# Mutating a helical minibinder against a CopG family regulator

The target was a CopG family transcriptional regulator from Coriobacteriia, possibly a single domain of it: MERYPERLYVRLAREDKERAQEVAGAMGLSLSDLVRLMVRLAAADPGLAARAASEGGPIVLDTATCLRIARELRRWGYHYNQGVHALNSVAFHLRHGSRDYGDMAEALRDARAELSAVNGAAGGLCREMASLTGRAALFL

The starting binder had 87 residues: GPRELLDALIRHMQNIADNSEVVEEKVSALVEGFDAAEGDADKRDVVRELRRQAPEIFRHLDRPGANLGNAQRTILDFIDAIEEANA

Folding the sequences together gives this model.
């Protein structure tokens, strides 16, 4: 009668496997026993995965997450560059002594709208990214 | 490593947000000045204030441009590092 009839297959980097073997040895456990212990500890706290993902566990960086961040930065860059373009138009009017107050006001309003879009979209993300300061990060 | 790349990205994003916020505040005040203006004399006063503020506005614009490029490059370096580790 098998005590543990279910299997889990996982590939590990060599150094991670070696480190896990050292930890298991120090604890007087087999590597399999160490894995069972970690699974049981995770299962004993059903909120652990949610809290680790949102509040306190290591940050996991994978290709999909990095591509999503790159896409968002591209959107920020677009709006930011549109704001810069509008403000350069204002600077042109100032250098040439333009009395086209309507055009300057319109360019300033355009710049405000684009900068507001950057700050509105970026503020929450920047605060979330700032909360990651000091936490361990892992590639997967 | 991944912590160092993440820290660099966070730093660049914070610099972009901080500088963009300052510019937005200054630009908003100038727009409100134009909205409240009651004729060409008031509009000239707004333009005088704009001239006074412009060096500071453009100084804050120049930093986010470079920081944005650095953030984009940092993310591409992340993707390259992940792909290299998984090769």
């Amino acid at each position: 009668m098998e005590r543990y009839p279910e299997r889990l297959y996982v590939r590990l980097a060599r150094e991670d496997k070696e480190r896990a073997q050292e930890v298991a040895g120090a604890m007087g456990l087999s590597l399999s026993d160490l894995v069972r212990l970690m699974v049981r500890l995770a299962a004993a706290d059903p909120g652990l995965a949610a809290r680790a993902a949102s509040e306190g566990g290591p940050i996991v960086l994978d290709t999909a997450t990095c591509l999503r961040i790159a896409r968002e930065l591209r959107r920020w860059g677009y709006h930011y560059n549109q704001g810069v373009h509008a403000l350069n138009s204002v600077a042109f009017h100032l250098r040439h002594g333009s009395r086209d107050y309507g055009d300057m006001a319109e360019a300033l309003r355009d710049a405000r709208a684009e900068l507001s879009a950057v700050n509105g979209a970026a503020g929450g993300l920047c605060r979330e990214m700032a909360s990651l300061t000091g936490r361990a990060a892992l590639f997967l | 490593g991944p912590r160092e790349l993440l820290d660099a990205l966070i730093r660049h994003m914070q610099n972009i947000a901080d500088n963009s916020e300052v510019v937005e505040e200054k630009v908003s005040a100038l727009v409100e000045g134009f909205d409240a203006a009651e004729g060409d004399a008031d509009k000239r006063d707004v333009v005088r204030e704009l001239r006074r503020q412009a060096p500071e506005i453009f100084r804050h614009l120049d930093r986010p441009g470079a920081n944005l490029g650095n953030a984009q490059r940092t993310i591409l370096d992340f993707i390259d590092a992940i792909e290299e580790a998984n090769a």

The site was a long, mostly helical and hydrophobic surface. Binder helix 1 ran along the target from F139 past M129 and L115 to A105, and helix 2 returned from target Y101 past Y80 to T63. All structures and binding outcomes here were computed, and none was measured. Each candidate was made by mutating the best binder so far, the template, and was compared with it.

## 1. P2M

With P2M, binding would probably have been severely compromised. At the start of helix 1, proline had packed against target A137 and F139. Methionine kept only F139, and binder L6 lost target I59. These small losses hardly explained so large a penalty; perhaps proline's rigid ring helped set the first helical turn.

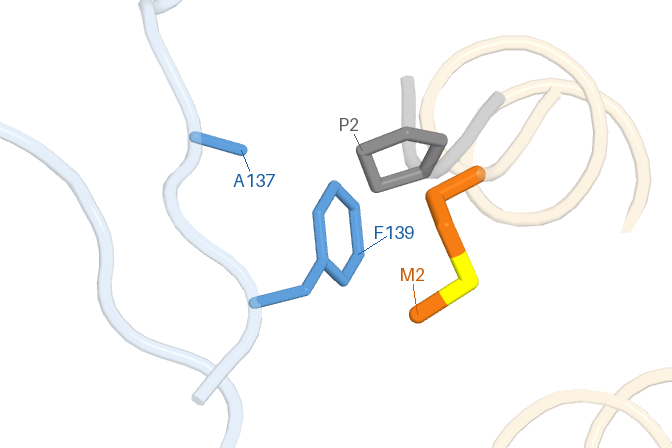
P2M beside target A137 and F139, with the old side chain gray, the new one orange and target residues blue. Each close-up shows one of several predicted models, with close polar atoms joined by dashes; the text goes by what most predictions agree on, which may be fewer bonds.

## 2. V31M

Binding was likely to be poorer with V31M. Both side chains, late in helix 1, lay against target L108, R109 and R112, so the contacts offered no explanation. A compact valine may simply have fitted there better than a long, flexible methionine.

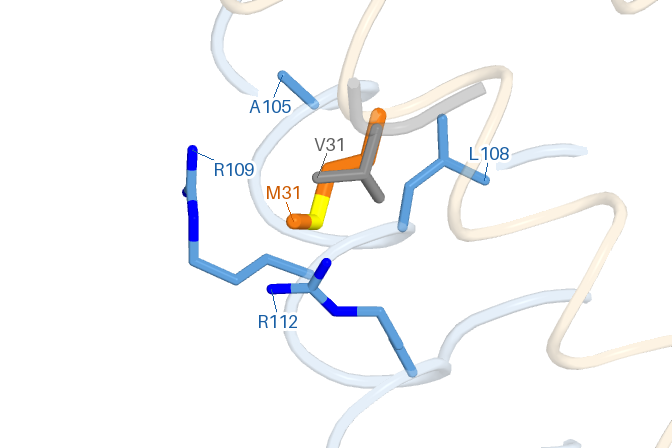
V31M with target A105, L108, R109 and R112.

## 3. L9F

L9F came out as probably neutral for affinity. Leucine in helix 1 had touched target M129, and the larger ring also reached I69 and L73. Binder L6 shifted from target I59 to L61, while binder P2 and M13 lost target A137 and M129, respectively. Gains and losses may have cancelled, and the template stayed.

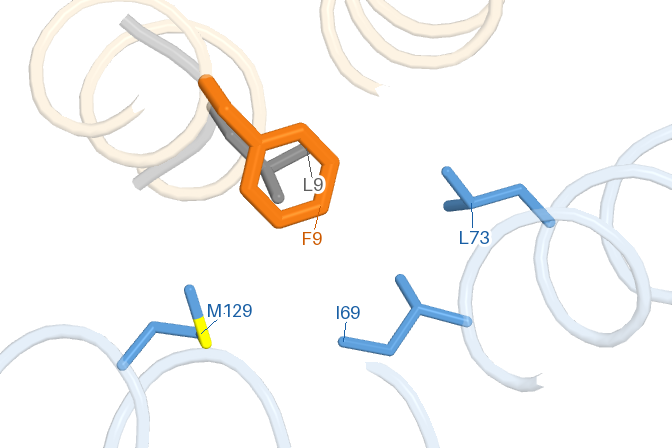
L9F with target I69, L73 and M129.

## 4. I16F

With I16F, binding would probably have improved. Isoleucine, midway along helix 1, had made no stable target contact, whereas phenylalanine reached target W76, Y80, V118 and A122. The ring presumably filled a hydrophobic space that the shorter side chain could not span.

Nearby packing shifted both ways: binder L68 gained target W76, for instance, while binder V23 lost target L115. This candidate became the template.

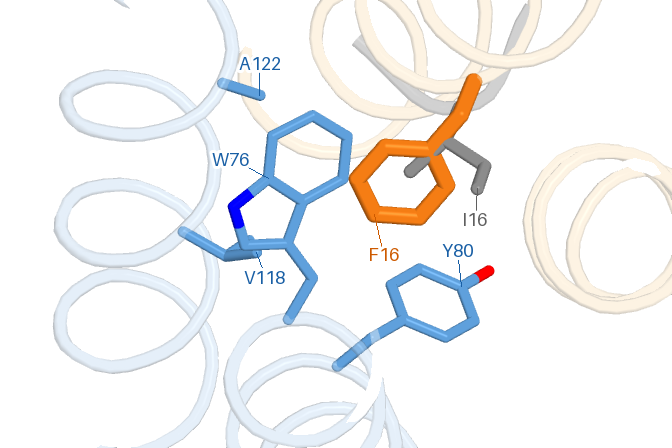
I16F among target W76, Y80, V118 and A122.

## 5. P64A+F78L

Binding was likely to be better with P64A+F78L, both in helix 2. Proline had rested against target Y80, which alanine only grazed. At position 78, leucine kept target C66 and F139 but gave up target L61. Binder L6 now reached target L61 and F139 in place of I59.

Removing a mid-helix proline may have relieved backbone strain, and the smaller leucine may have made room for binder L6, but neither mutation was tested alone. Both joined I16F in the template.

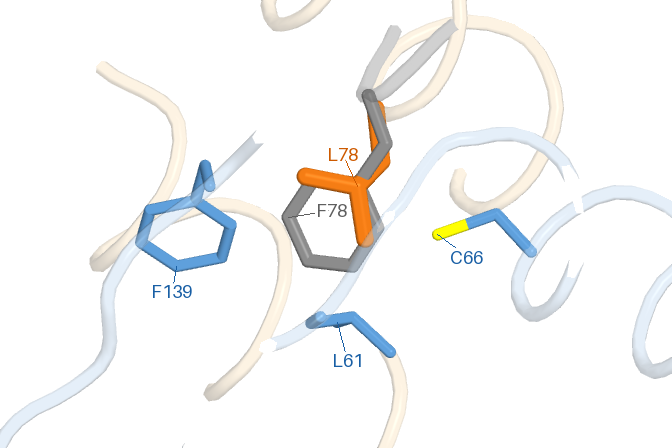
F78L with target L61, C66 and F139.

## 6. V27I+D62L

V27I+D62L registered as making little difference to predicted affinity. In helix 1, isoleucine met the same target residues as valine had: L87, L108 and R112. In helix 2, position 62 only brushed target Y80, whether acidic or hydrophobic. Binder E24 gained a hydrogen bond to target S116 without evident benefit, and the pair was dropped.

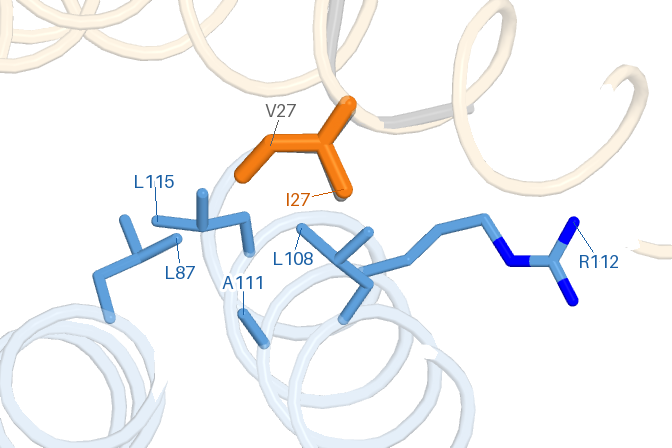
V27I with target L87, L108, A111, R112 and L115.

## 7. A64W

A64W would probably have weakened binding. Where alanine in helix 2 had scarcely reached target Y80, tryptophan packed against Y80, L115 and V118. However, among other shifts, binder F16 lost target Y80 and binder M13 lost target L73. The bulky indole may have won its contacts by disturbing better packing next door. The template kept alanine.

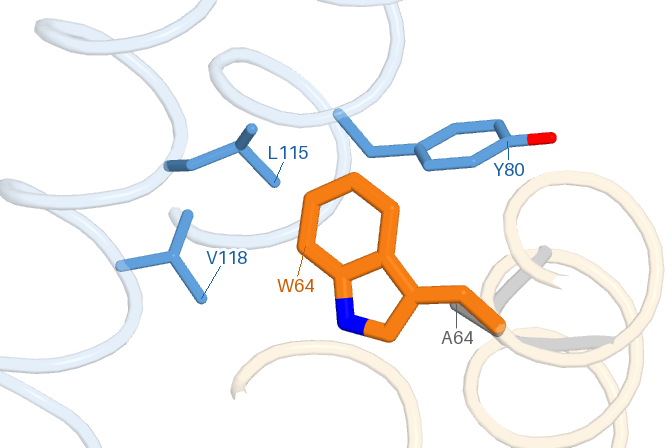
A64W with target Y80, L115 and V118.

## 8. E21N

Binding was likely to be comparable with E21N. Glutamate in helix 1 had leaned on target N119, and asparagine added a hydrogen bond to that contact. Such a bond may do little more than replace one to water. The template was unchanged.

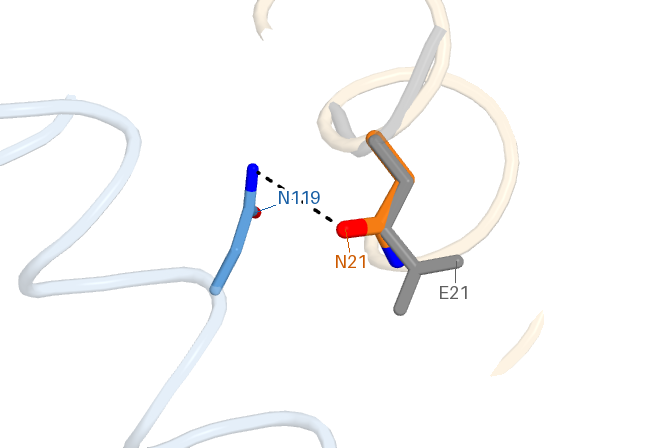
E21N beside target N119.

## 9. E4D+I10A

The prediction for E4D+I10A was essentially unchanged affinity. Position 4, early in helix 1, had no lasting target contact with either acid. At position 10, alanine still touched target M129, suggesting that isoleucine's extra bulk was dispensable. Neither mutation was kept.

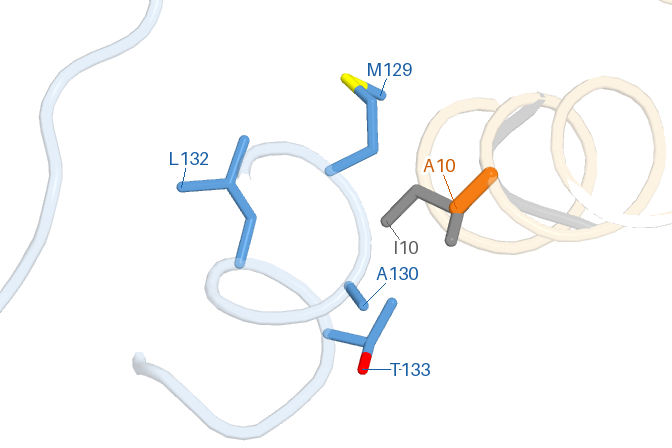
I10A with target M129, A130, L132 and T133.

## 10. K43A+L61I

K43A+L61I, both in helix 2, would probably have left binding much as it was. Alanine, like lysine, contacted target Y101, so the charge seemed unnecessary. Isoleucine at 61 retained target V84 and L87 and the backbone hydrogen bond to Y80, but stopped packing on that ring. Binder G65 and L68 also lost target Y80, while binder A64 gained it, perhaps in partial compensation. The template stayed.

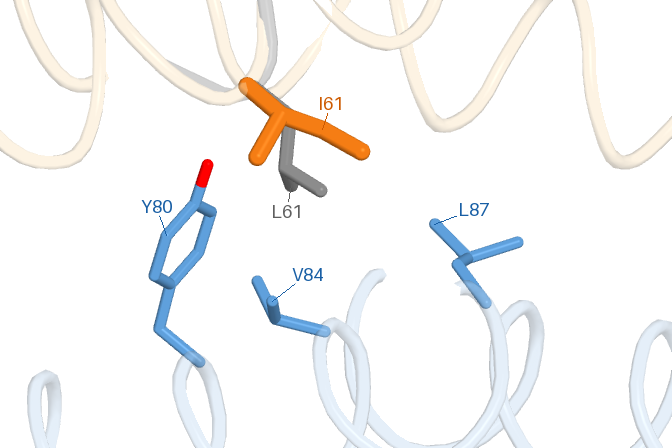
L61I with target Y80, V84 and L87.

## 11. E21K

Binding was expected to be similar with E21K. Lysine largely gave up glutamate's contact with target N119. That even a charge reversal was tolerated suggested this helix 1 side chain contributed little, and glutamate remained.

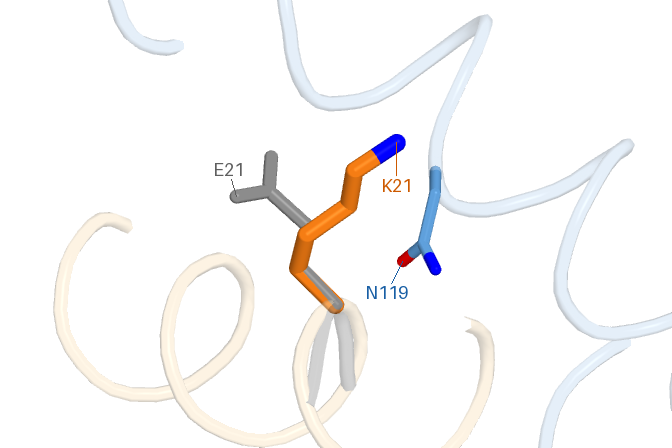
E21K beside target N119.

## 12. L50V

L50V looked neutral for modelled affinity. Leucine in helix 2 had covered target V90 and L94, whereas valine met L94 and M104. Binder L30 and F34 picked up target L108 and M104, respectively, so the hydrophobic cluster apparently resettled around the smaller residue. The mutation was not carried forward.

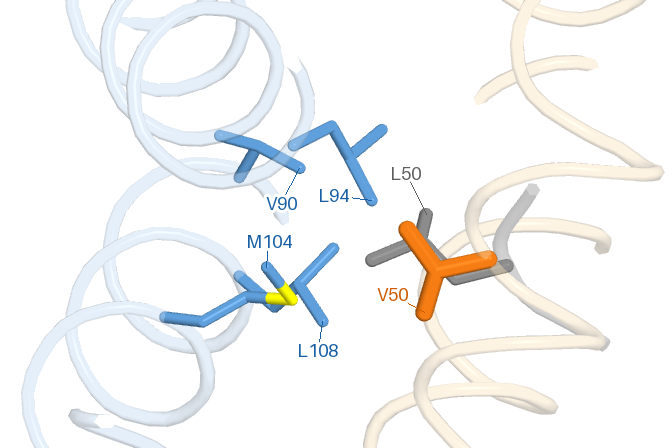
L50V with target V90, L94, M104 and L108.

## 13. L68V

With L68V, binding would probably have been about the same. Shortening this helix 2 side chain preserved its contact with target W76 but lost Y80, which evidently mattered little from this position. The backbone of the binder's terminal A87 also formed a hydrogen bond to target R11. The template kept leucine.

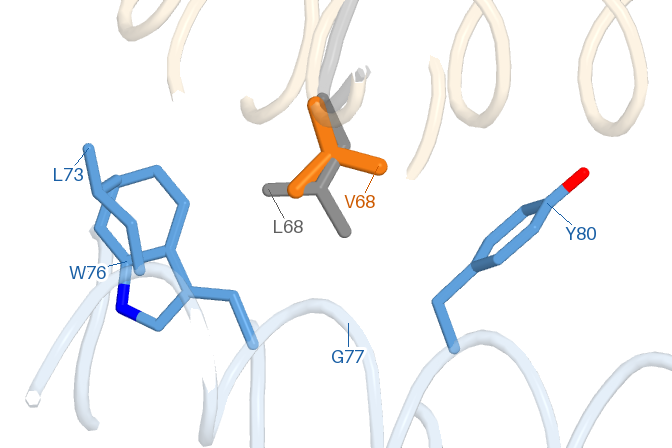
L68V with target L73, W76, G77 and Y80.

## 14. A54L

Binding was likely to be comparable with A54L. Alanine in helix 2 had only skimmed target L94, while leucine settled against target A91. Binder F34 and F58 gained target Y101 and N88, respectively. The contacts did not explain why the added packing brought no benefit, and the candidate was set aside.

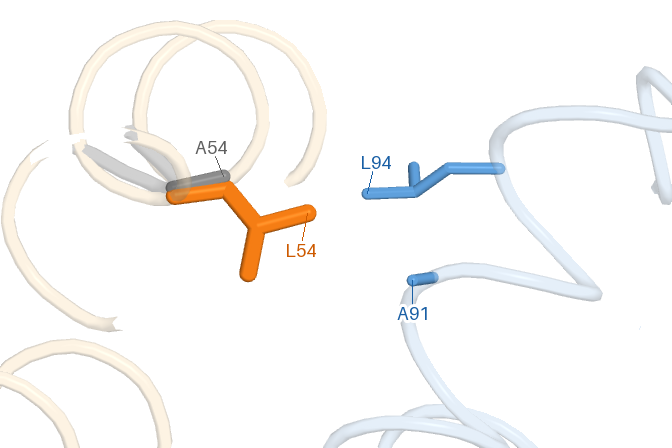
A54L with target A91 and L94.

## 15. D62E

D62E gave no clear change in predicted affinity. The extra methylene preserved the charge and left this helix 2 residue, as before, at the fringe of target Y80. With no new partner in reach, it presumably had little to offer, and aspartate stayed.

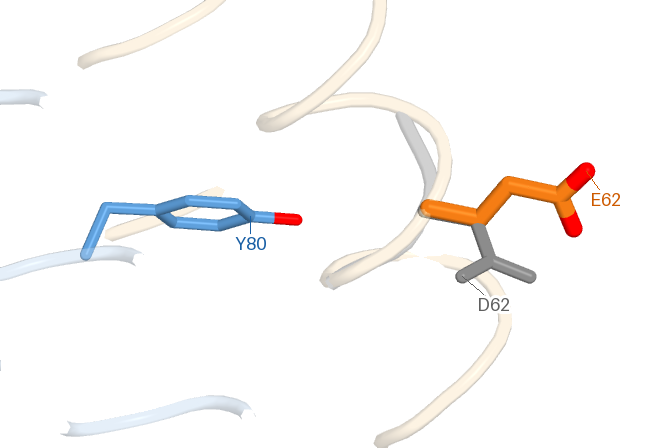
D62E near target Y80.

## 16. D62L

D62L alone would probably have left binding unaffected. Leucine engaged target Y80 no more than aspartate had, although the backbone of binder A87 gained a hydrogen bond to target R11. Read alongside candidate 6, this suggested that V27I and D62L were each close to neutral, with neither masking the other. The template was retained.

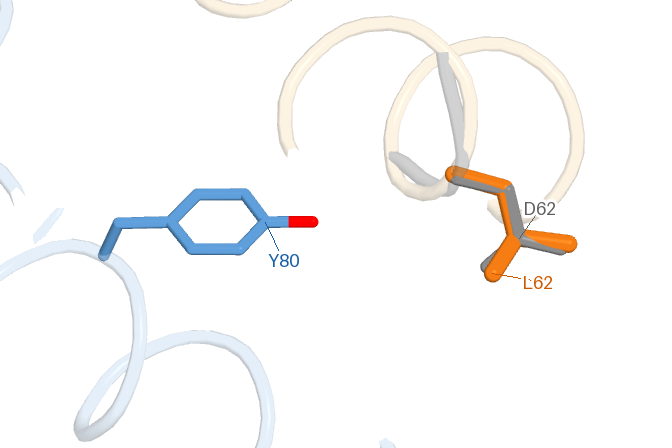
D62L near target Y80.

## 17. E21P+G65N

Binding was likely to be much the same with E21P+G65N. Proline in helix 1 nearly lost glutamate's contact with target N119. In helix 2, asparagine packed against target Y80, but the backbone hydrogen bonds to that tyrosine from binder positions 61 and 65 disappeared. New helix 1 contacts with target C126 and L132 may have offset these losses and the usual cost of proline within a helix. Neither mutation was adopted.

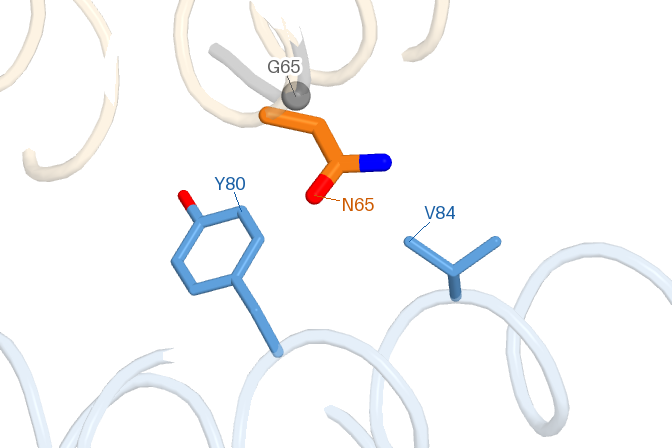
G65N with target Y80 and V84.

## 18. P2W+N86I

P2W+N86I was flagged as a possible loss of affinity. At the start of helix 1, tryptophan reached target L61, A137 and F139, where proline had touched only F139. At the end of helix 2, isoleucine could not reproduce asparagine's hydrogen bond to the target F139 backbone and made only glancing contact.

Binder L6 also lost target L61 and F139, and binder L78 lost target F139. Crowding by tryptophan, the missing hydrogen bond or both could have been responsible. The pair was discarded.

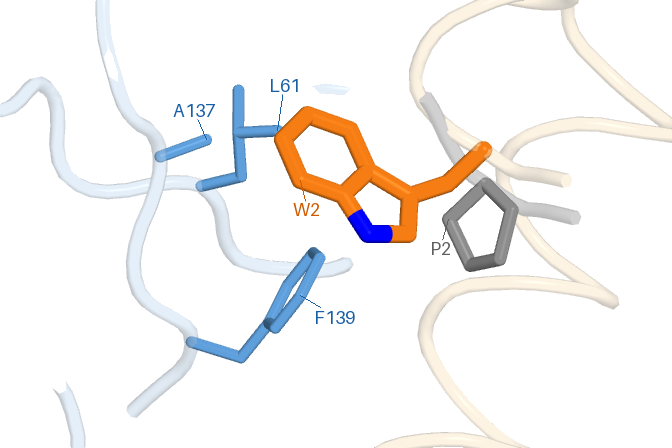
P2W with target L61, A137 and F139.

## The resulting design

The best design was candidate 5, which carried I16F+P64A+F78L and was predicted to bind far better than the start, with a confidently modelled interface.

Its sequence was: GPRELLDALIRHMQNFADNSEVVEEKVSALVEGFDAAEGDADKRDVVRELRRQAPEIFRHLDRAGANLGNAQRTILDLIDAIEEANA

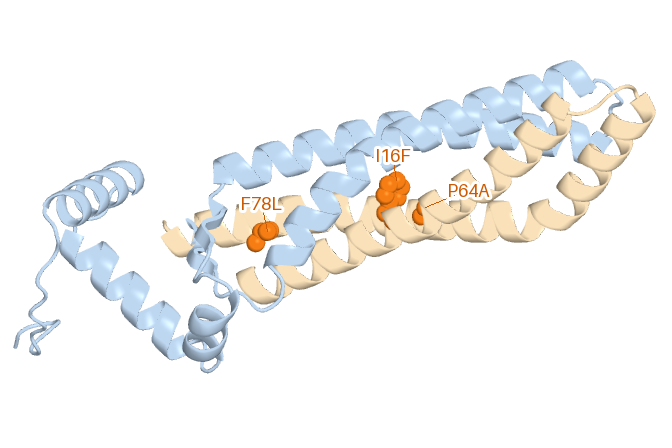
The whole complex, with the target pale blue, the binder pale orange and the side chains changed by I16F+P64A+F78L as orange spheres.

## What this target wanted

The predictions favored two helices presenting a long hydrophobic face. The clearest preference was for phenylalanine at binder position 16, against target W76, Y80 and V118. Alanine at 64 and leucine at 78 were favored as a pair.

Along helix 1, binder L6, M13, V27, V31 and F34 supplied nonpolar packing from target F139 to A105. Along helix 2, binder V47, L50, F58, L61, L68, I75, I79 and I82 did the same from target Y101 to T63. Polar contacts accompanied this face: binder S20 and E24 hydrogen-bonded to target N119, binder D35 formed a salt bridge with target R109, and binder R3, R51, Q72 and N86 bonded to the target backbone. None of these polar residues was tested alone.

The predictions favored keeping proline at binder position 2, a compact side chain at 31 and a small one at 64. They argued against methionine at 2 or 31, tryptophan at 64, and the combination P2W+N86I. Binder positions 21 and 62 accepted varied chemistry, and the hydrophobic swaps tried at 9, 10, 27, 50, 54, 61 and 68 changed little. Added bulk improved predicted binding where it appeared to fill an empty hydrophobic space, and was neutral or harmful where the binder already met the target.